# Mutating a minibinder against large ribosomal subunit protein uL10

The target is large ribosomal subunit protein uL10 from Rickettsiales.

Target sequence: MYKVDKASKEKLVANYSKLFNNYEAIFLIKNSGLSVLDSKSIRSQFKKIDSKFMVAKNSLAKIALKDTKFSSIHEHFTGPIAVAYSDDPVSASKLLIKFCEQNDKIDVVSGAILDKTLNKEEVIALSKMLTQEEIRAKIIGLVNAAASKVVRVLNEPGAKLARVIKAYAEKQ

Starting binder sequence: SYKDLIVESAPDISELLRRVDESGDDELLEGVIKAGRLLIEEFDKLAEIFGEVFDPSDVEVIESFRELVEEAERRLRRRRQ

Co-folded model of the target and the binder:
Amino acid sequence: MYKVDKASKEKLVANYSKLFNNYEAIFLIKNSGLSVLDSKSIRSQFKKIDSKFMVAKNSLAKIALKDTKFSSIHEHFTGPIAVAYSDDPVSASKLLIKFCEQNDKIDVVSGAILDKTLNKEEVIALSKMLTQEEIRAKIIGLVNAAASKVVRVLNEPGAKLARVIKAYAEKQ
Amino acid sequence: SYKDLIVESAPDISELLRRVDESGDDELLEGVIKAGRLLIEEFDKLAEIFGEVFDPSDVEVIESFRELVEEAERRLRRRRQ
Repeated sequence: MYKVDKASKEKLVANYSKLFNNYEAIFLIKNSGLSVLDSKSIRSQFKKIDSKFMVAKNSLAKIALKDTKFSSIHEHFTGPIAVAYSDDPVSASKLLIKFCEQNDKIDVVSGAILDKTLNKEEVIALSKMLTQEEIRAKIIGLVNAAASKVVRVLNEPGAKLARVIKAYAEKQ
Repeated sequence: SYKDLIVESAPDISELLRRVDESGDDELLEGVIKAGRLLIEEFDKLAEIFGEVFDPSDVEVIESFRELVEEAERRLRRRRQ
């Protein structure tokens, strides 16, 4: 990064404040030396889920945090930190944990969501939850499997109940 | 939001439980009970992480739903003993 004067630092702090205020969740990642290719891959994958992954300037990010919903995570900005910003924290946490398993140069430190700071274990727990799409698919599968059995056994016209179940599944 | 999916699906699954219970089809009822348990399990994971961040009205919706699913499970279990 280039040398900054006071006006440039104030602009960077404002940019961090905008990022912190525009997203529902952040995750802090220790970056011990990601390659250019790995960094590009991570950023590309986060873009696909409408999220951002950016290296932090800790002193400036900590200043910007003071007036945000994430102020409680201030103490976790130590050492070389990157930040992931997302409105879909389950998907973002899954992606981060996946990258950490594939690359020993990064490790999850913590996260902040809904006025709560999450430790690493809580981020891992979040990553194990089903996504919204997975929940919808599993519910449809559980209900449709049962409906298919009813239709086969009863034959038409006994399929009225199956039509109600299908309508509920499709509405979801 | 993720929480909203879980909380808003509970009334829909509750209505489905009622209709399926009236049908007398225990296999279909079992499928709907499993769908209800899935929602409850995901809510419980979220609540373990976030604790008291949840709106009390959302918690009450899920607890009422839990009671309905558990009651349906108990009825089905008795039939199969």

Nothing here comes from a binding experiment; every structure and outcome is a computed prediction.

## L38F and L46Y

On the binder's second helix, L38 rests against target L130 and K138, and L46 against target M129. What happens when both leucines become aromatic?

The mutant is inferior by the score, so the starting design remains the incumbent, the best so far and the basis for the next mutant. F38 additionally reaches target I135, I139 and L142, while Y46 still meets M129. However, binder E42 loses its hydrogen bond to the target's L130 backbone, and binder L39 and K45 lose contacts too. The rings may gain surface at their neighbours' expense.

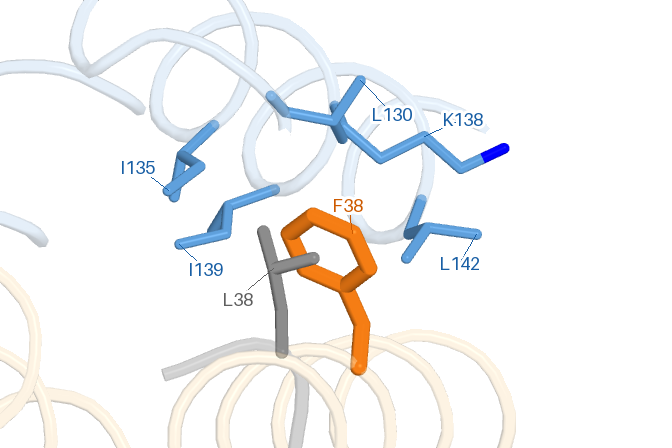
L38F beside target L130, I135, K138, I139 and L142, with the old side chain gray, the new one orange and target residues blue. Only one of the repeated predictions is pictured each time, with dashes for its possible hydrogen bonds; only those that persist from model to model count as bonds in the text.

## E27I, E42D and V53F

Binder E42 hydrogen-bonds to the target's L130 backbone and touches I135, while E27 only grazes target A146 and K149, and V53 target L114. How does a shorter acid fare alongside two hydrophobic substitutions?

It is far inferior by the score, and no reliable binding mode is predicted. Aspartate may fall short of the backbone, but either accompanying mutation could also be responsible.

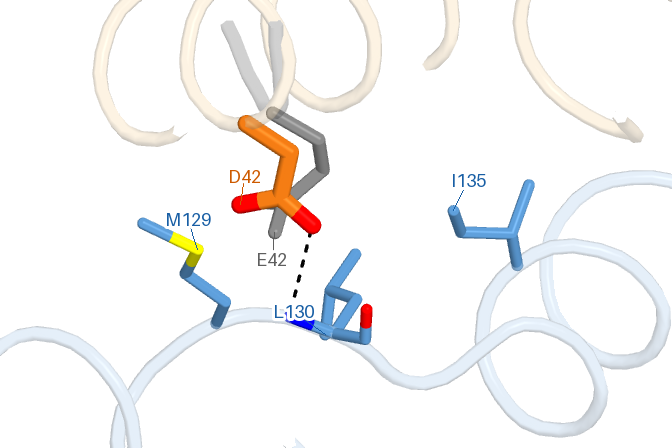
E42D with target M129, L130 and I135.

## Y2S and L39V

Y2, on the binder's first helix, contacts target V90, M129 through Q132, and I135, and hydrogen-bonds to the L130 backbone. Binder L39 touches target I139. What if both shrink?

By the score, this mutant is far inferior. It cannot be placed on the target with confidence, plausibly because serine offers little of the ring's nonpolar surface, although the shorter V39 may contribute.

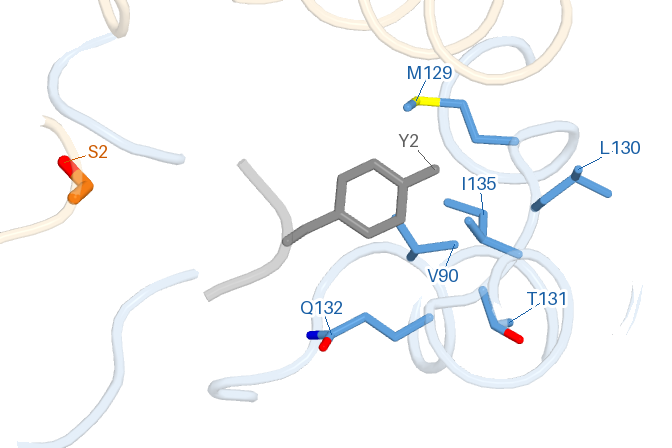
Y2S among target V90, M129, L130, T131, Q132 and I135.

## Y2R, D12N and L46I

Here arginine replaces binder Y2 beside target V90 and I135, D12 loses its charge beside target Y168, and L46 changes its branching against target M129. What follows?

The result is far inferior by the score, with no dependable model of the complex. A positive charge may sit poorly in the tyrosine's largely nonpolar site, but the three effects cannot be separated.

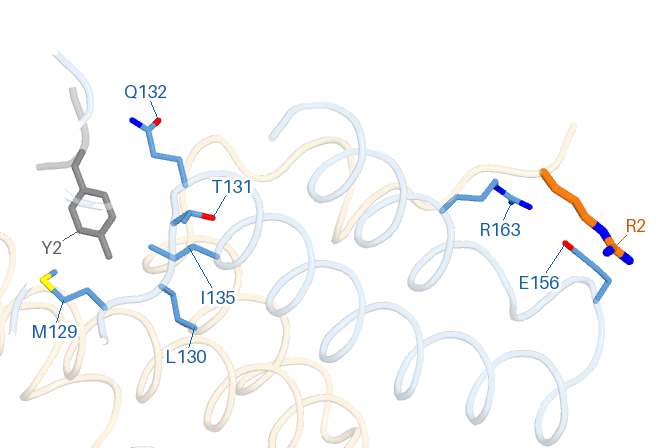
Y2R with target residues including M129, L130, Q132 and I135.

## Y2A and K34I

What comes of trimming binder Y2, whose ring spans target V90 to I135, to alanine, while K34 becomes isoleucine against target L142?

This pair is also far inferior by the score, and its position on the target is uncertain. Isoleucine is a chemically reasonable partner for leucine, so lost packing at position 2 is the likelier cause, though an unproven one.

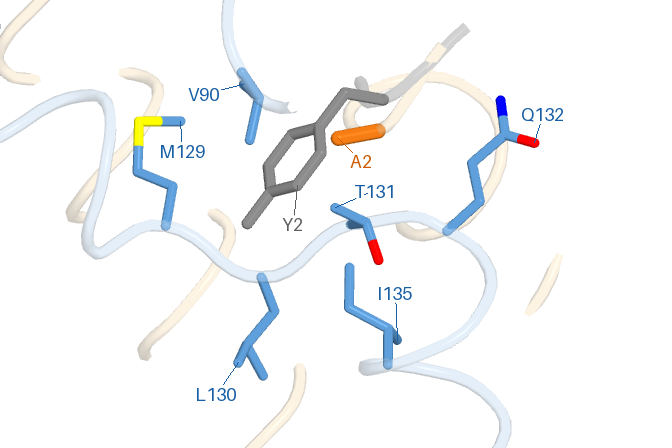
Y2A near target V90, M129, L130, T131, Q132 and I135.

## L16F and K45L

Binder L16, on the first helix, touches target I165, and K45, on the second, lies against target M129. How do a ring and a leucine do in their places?

They leave the design far inferior by the score. No trustworthy complex emerges, so contacts cannot show whether the added bulk or the lost charge matters more.

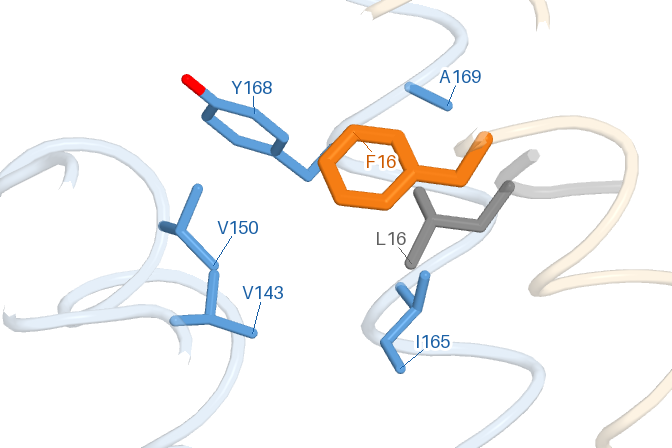
L16F with target V143, V150, I165, Y168 and A169.

## L38F and F50H

Binder L38 meets target L130 and K138, while F50, at the end of the same helix, meets target I113 and K116. What if the first gains a ring and the second takes a more polar one?

The mutant proves far inferior by the score. F38 again spreads over target I135, I139 and L142, H50 hydrogen-bonds to the target's I113 backbone, and binder E52 forms a salt bridge with target K116. Yet binder A35 and L39 both leave target I139, and E42 loses its hydrogen bond. The new polar contacts may not repay the cost of shedding water and disturbing the packing.

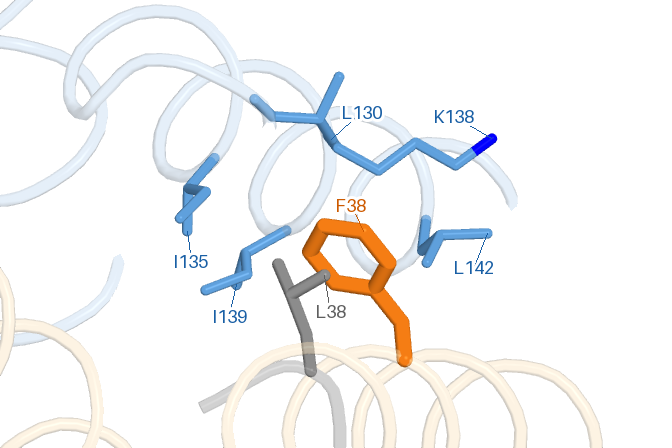
L38F against target L130, I135, K138, I139 and L142.

## L16F, L38V and L46N

Three binder leucines change: L16 by target I165, L38 by target L130 and K138, and L46 by target M129. Where does that leave the design?

It is far inferior to the incumbent by the score and has no convincing docked arrangement. Valine has less reach than leucine and asparagine is polar, so the second helix's hydrophobic face is probably eroded. L16F may share the blame.

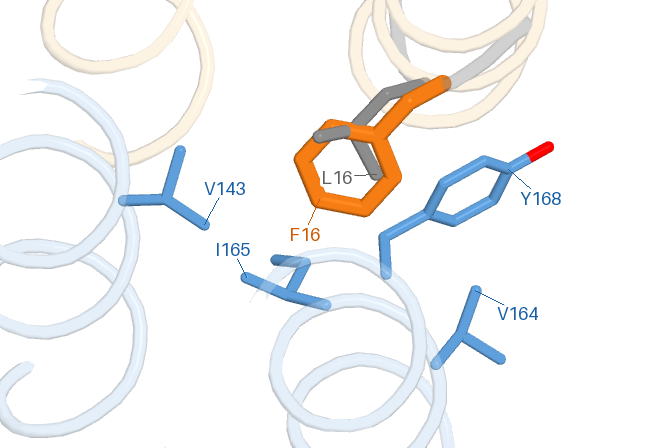
L16F with target V143, V164, I165 and Y168.

## Y2R and V53A

Binder Y2 covers target V90 and the stretch around L130, whereas loop residue V53 just brushes target L114. How does arginine at position 2 fare with a smaller loop residue?

Once more the mutant is far inferior by the score, with no clear placement. Since V53 contributes little contact, suspicion falls mainly on the arginine.

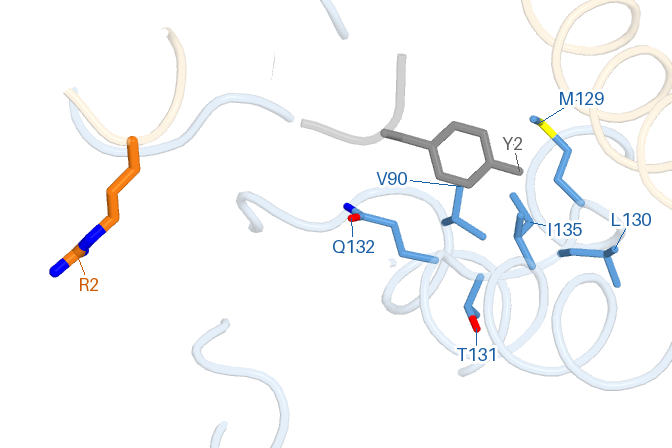
Y2R among target V90, M129, L130, T131, Q132 and I135.

## Y2V and E15V

What if valine replaces both binder Y2, with its broad packing and its hydrogen bond to target L130, and E15, a first-helix residue with no lasting target contact?

This mutant is superior by the score and becomes the incumbent, carrying both mutations forward. V2 keeps only the contact with target V90. Elsewhere, binder E8 gains a salt bridge to target K160, the I49 backbone hydrogen-bonds to target K116, and L28 moves from target A146 to V143. Valine may preserve a nonpolar foothold that serine, alanine and arginine cannot, but the gain could equally come from E15V acting indirectly.

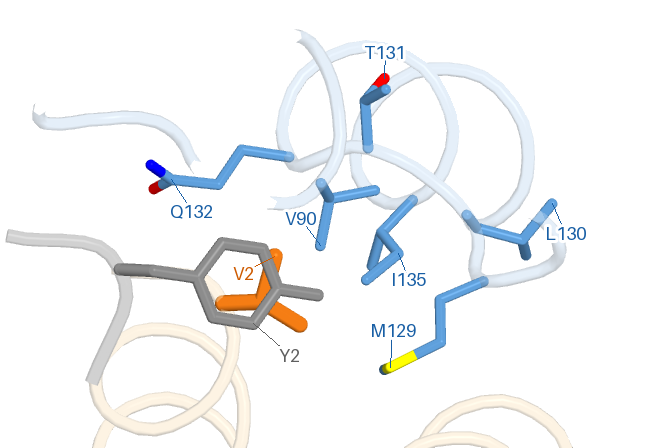
Y2V with target V90, M129, L130, T131, Q132 and I135.

## L5W, G31L and I49Y

Binder L5 lies on target Q132 and I135, and G31 skims target L142 and V143. Binder I49 sits against target A125 and L126, its backbone bonded to K116. What does enlarging all three do?

It makes the design far inferior by the score, and the prediction settles on no credible complex. Crowding is a reasonable guess, particularly where glycine may let the helices approach closely.

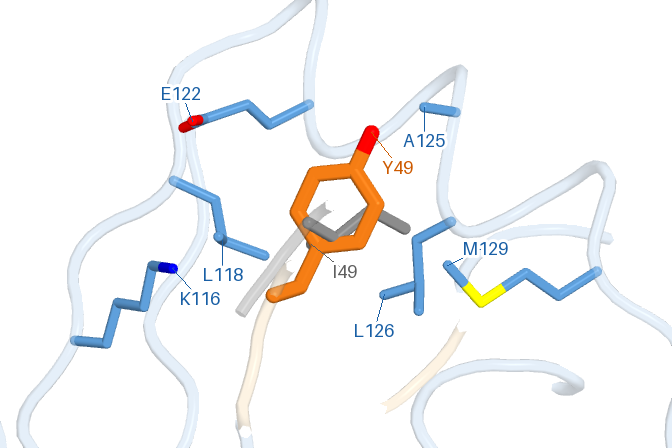
I49Y near target K116, L118, E122, A125, L126 and M129.

## L5F and L28K

How does the design respond when binder L5, against target Q132 and I135, becomes phenylalanine, and L28, against target V143, becomes lysine?

It is about level by the score, and the incumbent stays. F5 adds target R136 to the leucine's partners, while K28 lies against target A146. A salt bridge from binder E52 to target K116 appears as the one from E8 to target K160 disappears, so gains and losses may cancel.

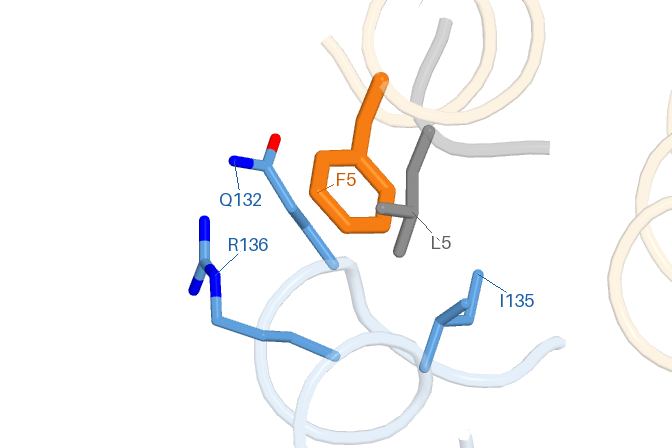
L5F beside target Q132, I135 and R136.

## A35H and L46F

On the second helix, binder A35 faces target I139 and L46 faces target M129. What is the effect of a ring at each?

By the score, the mutant is far inferior. H35 meets target L142 instead of I139, binder K34 loses L142, and F46 stays on M129. The salt bridge from binder E8 also goes. Histidine may be too large for the alanine's spot, though F46 is not cleared: the earlier mutant with a ring there also lost ground.

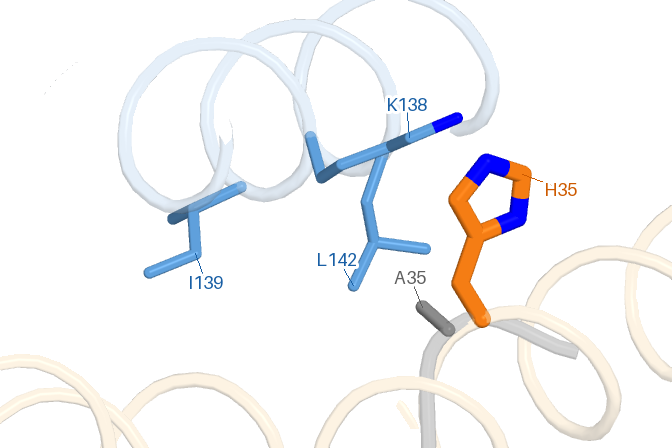
A35H with target K138, I139 and L142.

## V2Y, L16R and L38F

In the incumbent, V2 touches target V90, L16 touches target V150 and V153, and L38 touches target L130 and K138. What happens when tyrosine returns together with an arginine and a phenylalanine?

The combination is far inferior by the score and yields no reliable bound structure. Y2 and F38 have already appeared together in modelled complexes, which points toward R16, a charge facing nonpolar valines, as the likely problem.

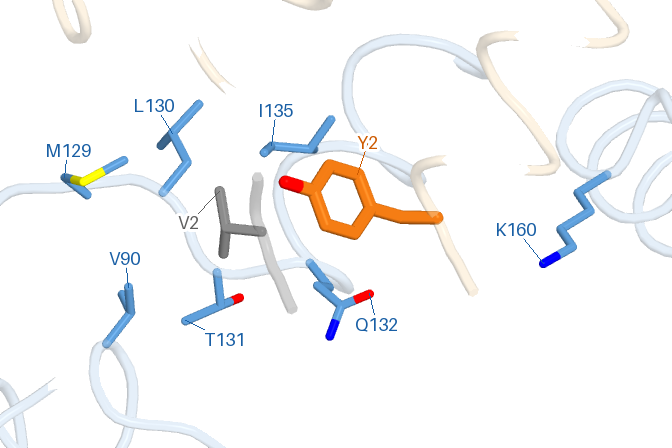
V2Y with target residues including V90, M129, L130, Q132 and I135.

## G31K, I49Y and F50K

Binder G31 lies close to target L142 and V143, I49 contacts target A125, L126 and K116, and F50 covers target I113, K116 and L118. How do two lysines and a tyrosine fit?

The design comes out far inferior by the score, its binding mode unresolved. Both lysines would bring charge to mostly hydrophobic surfaces, and K50 might also repel target K116. The tyrosine's part is unknown.

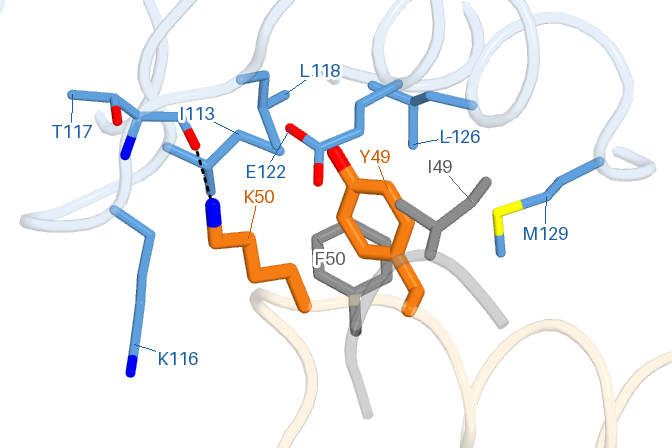
I49Y and F50K with target residues including I113, K116, L118 and L126.

## V2Y, L5F and F50V

Binder V2 touches target V90, L5 touches target Q132 and I135, and F50 touches target I113, K116 and L118. What if the first two gain rings and the third gives one up?

The mutant is superior by the score, and all three mutations pass into the new incumbent. Y2 contacts target P89, V90, M129, T131, Q132 and I135 and recovers its hydrogen bond to the L130 backbone. F5 adds target R136, and binder S1 hydrogen-bonds to target E24. V50 keeps only target I113, but binder I49 and V53 pick up L118 and K116, respectively. The paired rings plausibly anchor the first helix while neighbours compensate for the smaller V50, though no single mutation can be credited.

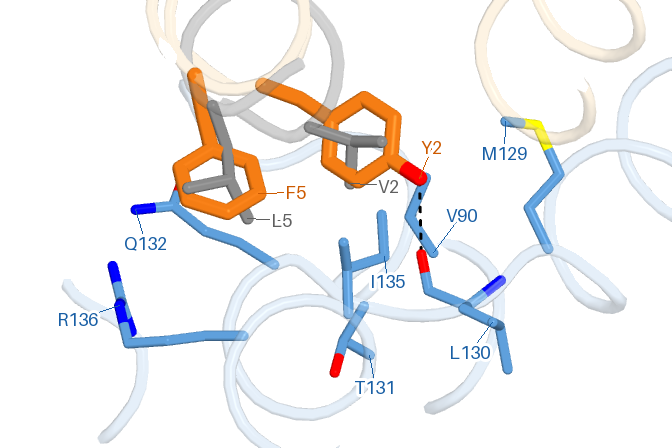
V2Y and L5F with target V90, M129, L130, T131, Q132, I135 and R136.

## E42Q, D55S and E67A

Binder E42 hydrogen-bonds to the target's L130 backbone, while D55 in a loop and E67 on the third helix have no persistent target partners. What does removing these three charges do?

The design is essentially unchanged by the score, and the mutations are not kept. Q42 still lies against target L130 and I135 but lacks the hydrogen bond, and binder S1 loses its bond to target E24. Neither bond appears essential in this setting.

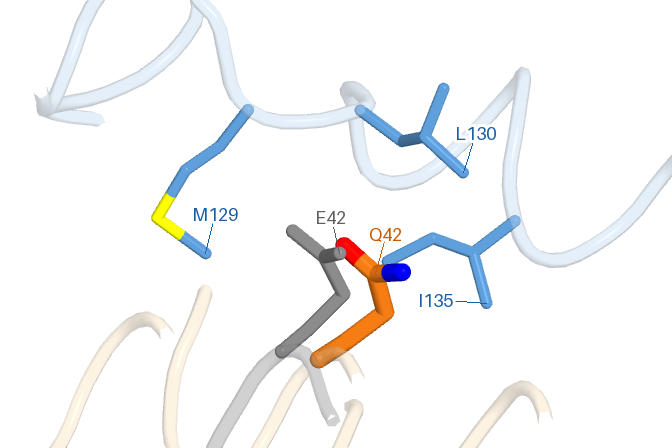
E42Q beside target M129, L130 and I135.

## L28K and L38F

Binder L28 now rests on target A146, and L38 on target L130 and K138. How do lysine and phenylalanine compare with them?

Mutant and incumbent are roughly tied by the score, so the incumbent stands. K28 hardly reaches target A146 and A147. F38 again adds target I135, I139 and L142, while binder E42 loses hold of target L130 and K45 of target M129. The ring seems to trade one set of contacts for another.

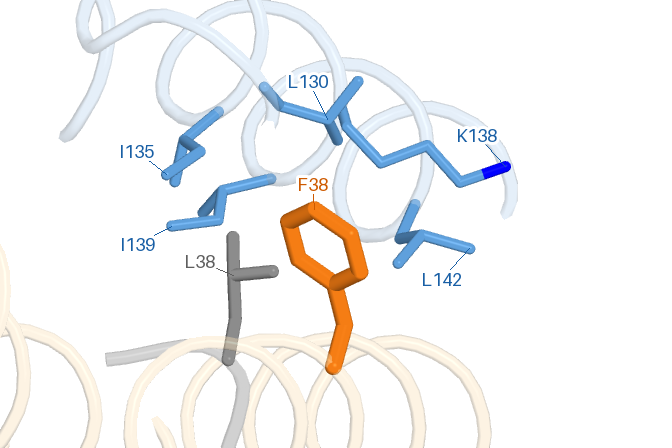
L38F among target L130, I135, K138, I139 and L142.

## What does this target want from a binder?

The best design overall carries L5F, E15V and F50V, with its original Y2 restored. It is far superior to the start by the score, and its interface is predicted with confidence.

Final binder sequence: SYKDFIVESAPDISVLLRRVDESGDDELLEGVIKAGRLLIEEFDKLAEIVGEVFDPSDVEVIESFRELVEEAERRLRRRRQ

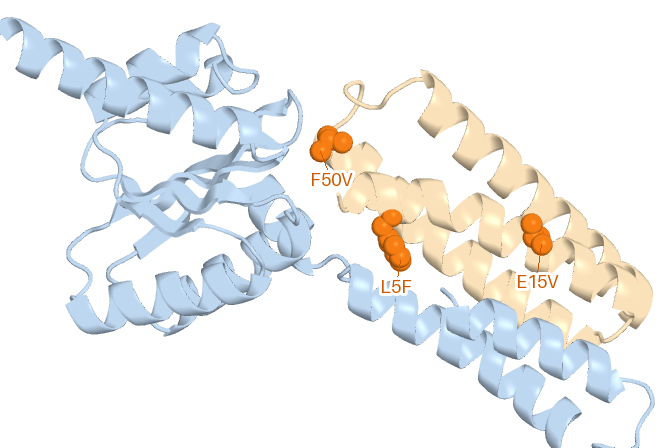
The whole final complex, with the target pale blue, the binder pale orange and side chains that differ from the start as orange spheres.

The predictions favor hydrophobic side chains at the start of the binder's first helix: Y2 over target V90 and the M129 to I135 region, and F5 against target Q132, I135 and R136. Valine can serve at position 2, at least alongside V15, whereas every mutant with serine, alanine or arginine there fares badly. Binder position 16 does best as leucine among the residues tried.

Along the second helix, they favor modestly sized nonpolar residues: A35 on target I139, L38 on target L130 and K138, L46 on target M129, I49 on target L118, A125 and L126, and V50 on target I113. Binder E42 adds a hydrogen bond to the target's backbone, though glutamine is tolerated there, as is lysine at position 28.

The predictions disfavor mutants with bulk at binder positions 31 or 35, rings at 46 or 49, or polar residues at 16, 46 or 50. Because mutations always come in groups, these position-by-position preferences are inferences. Extra contact alone does not promise better predicted binding: F38 reaches more of the target than leucine does, yet no mutant carrying it overtakes the incumbent.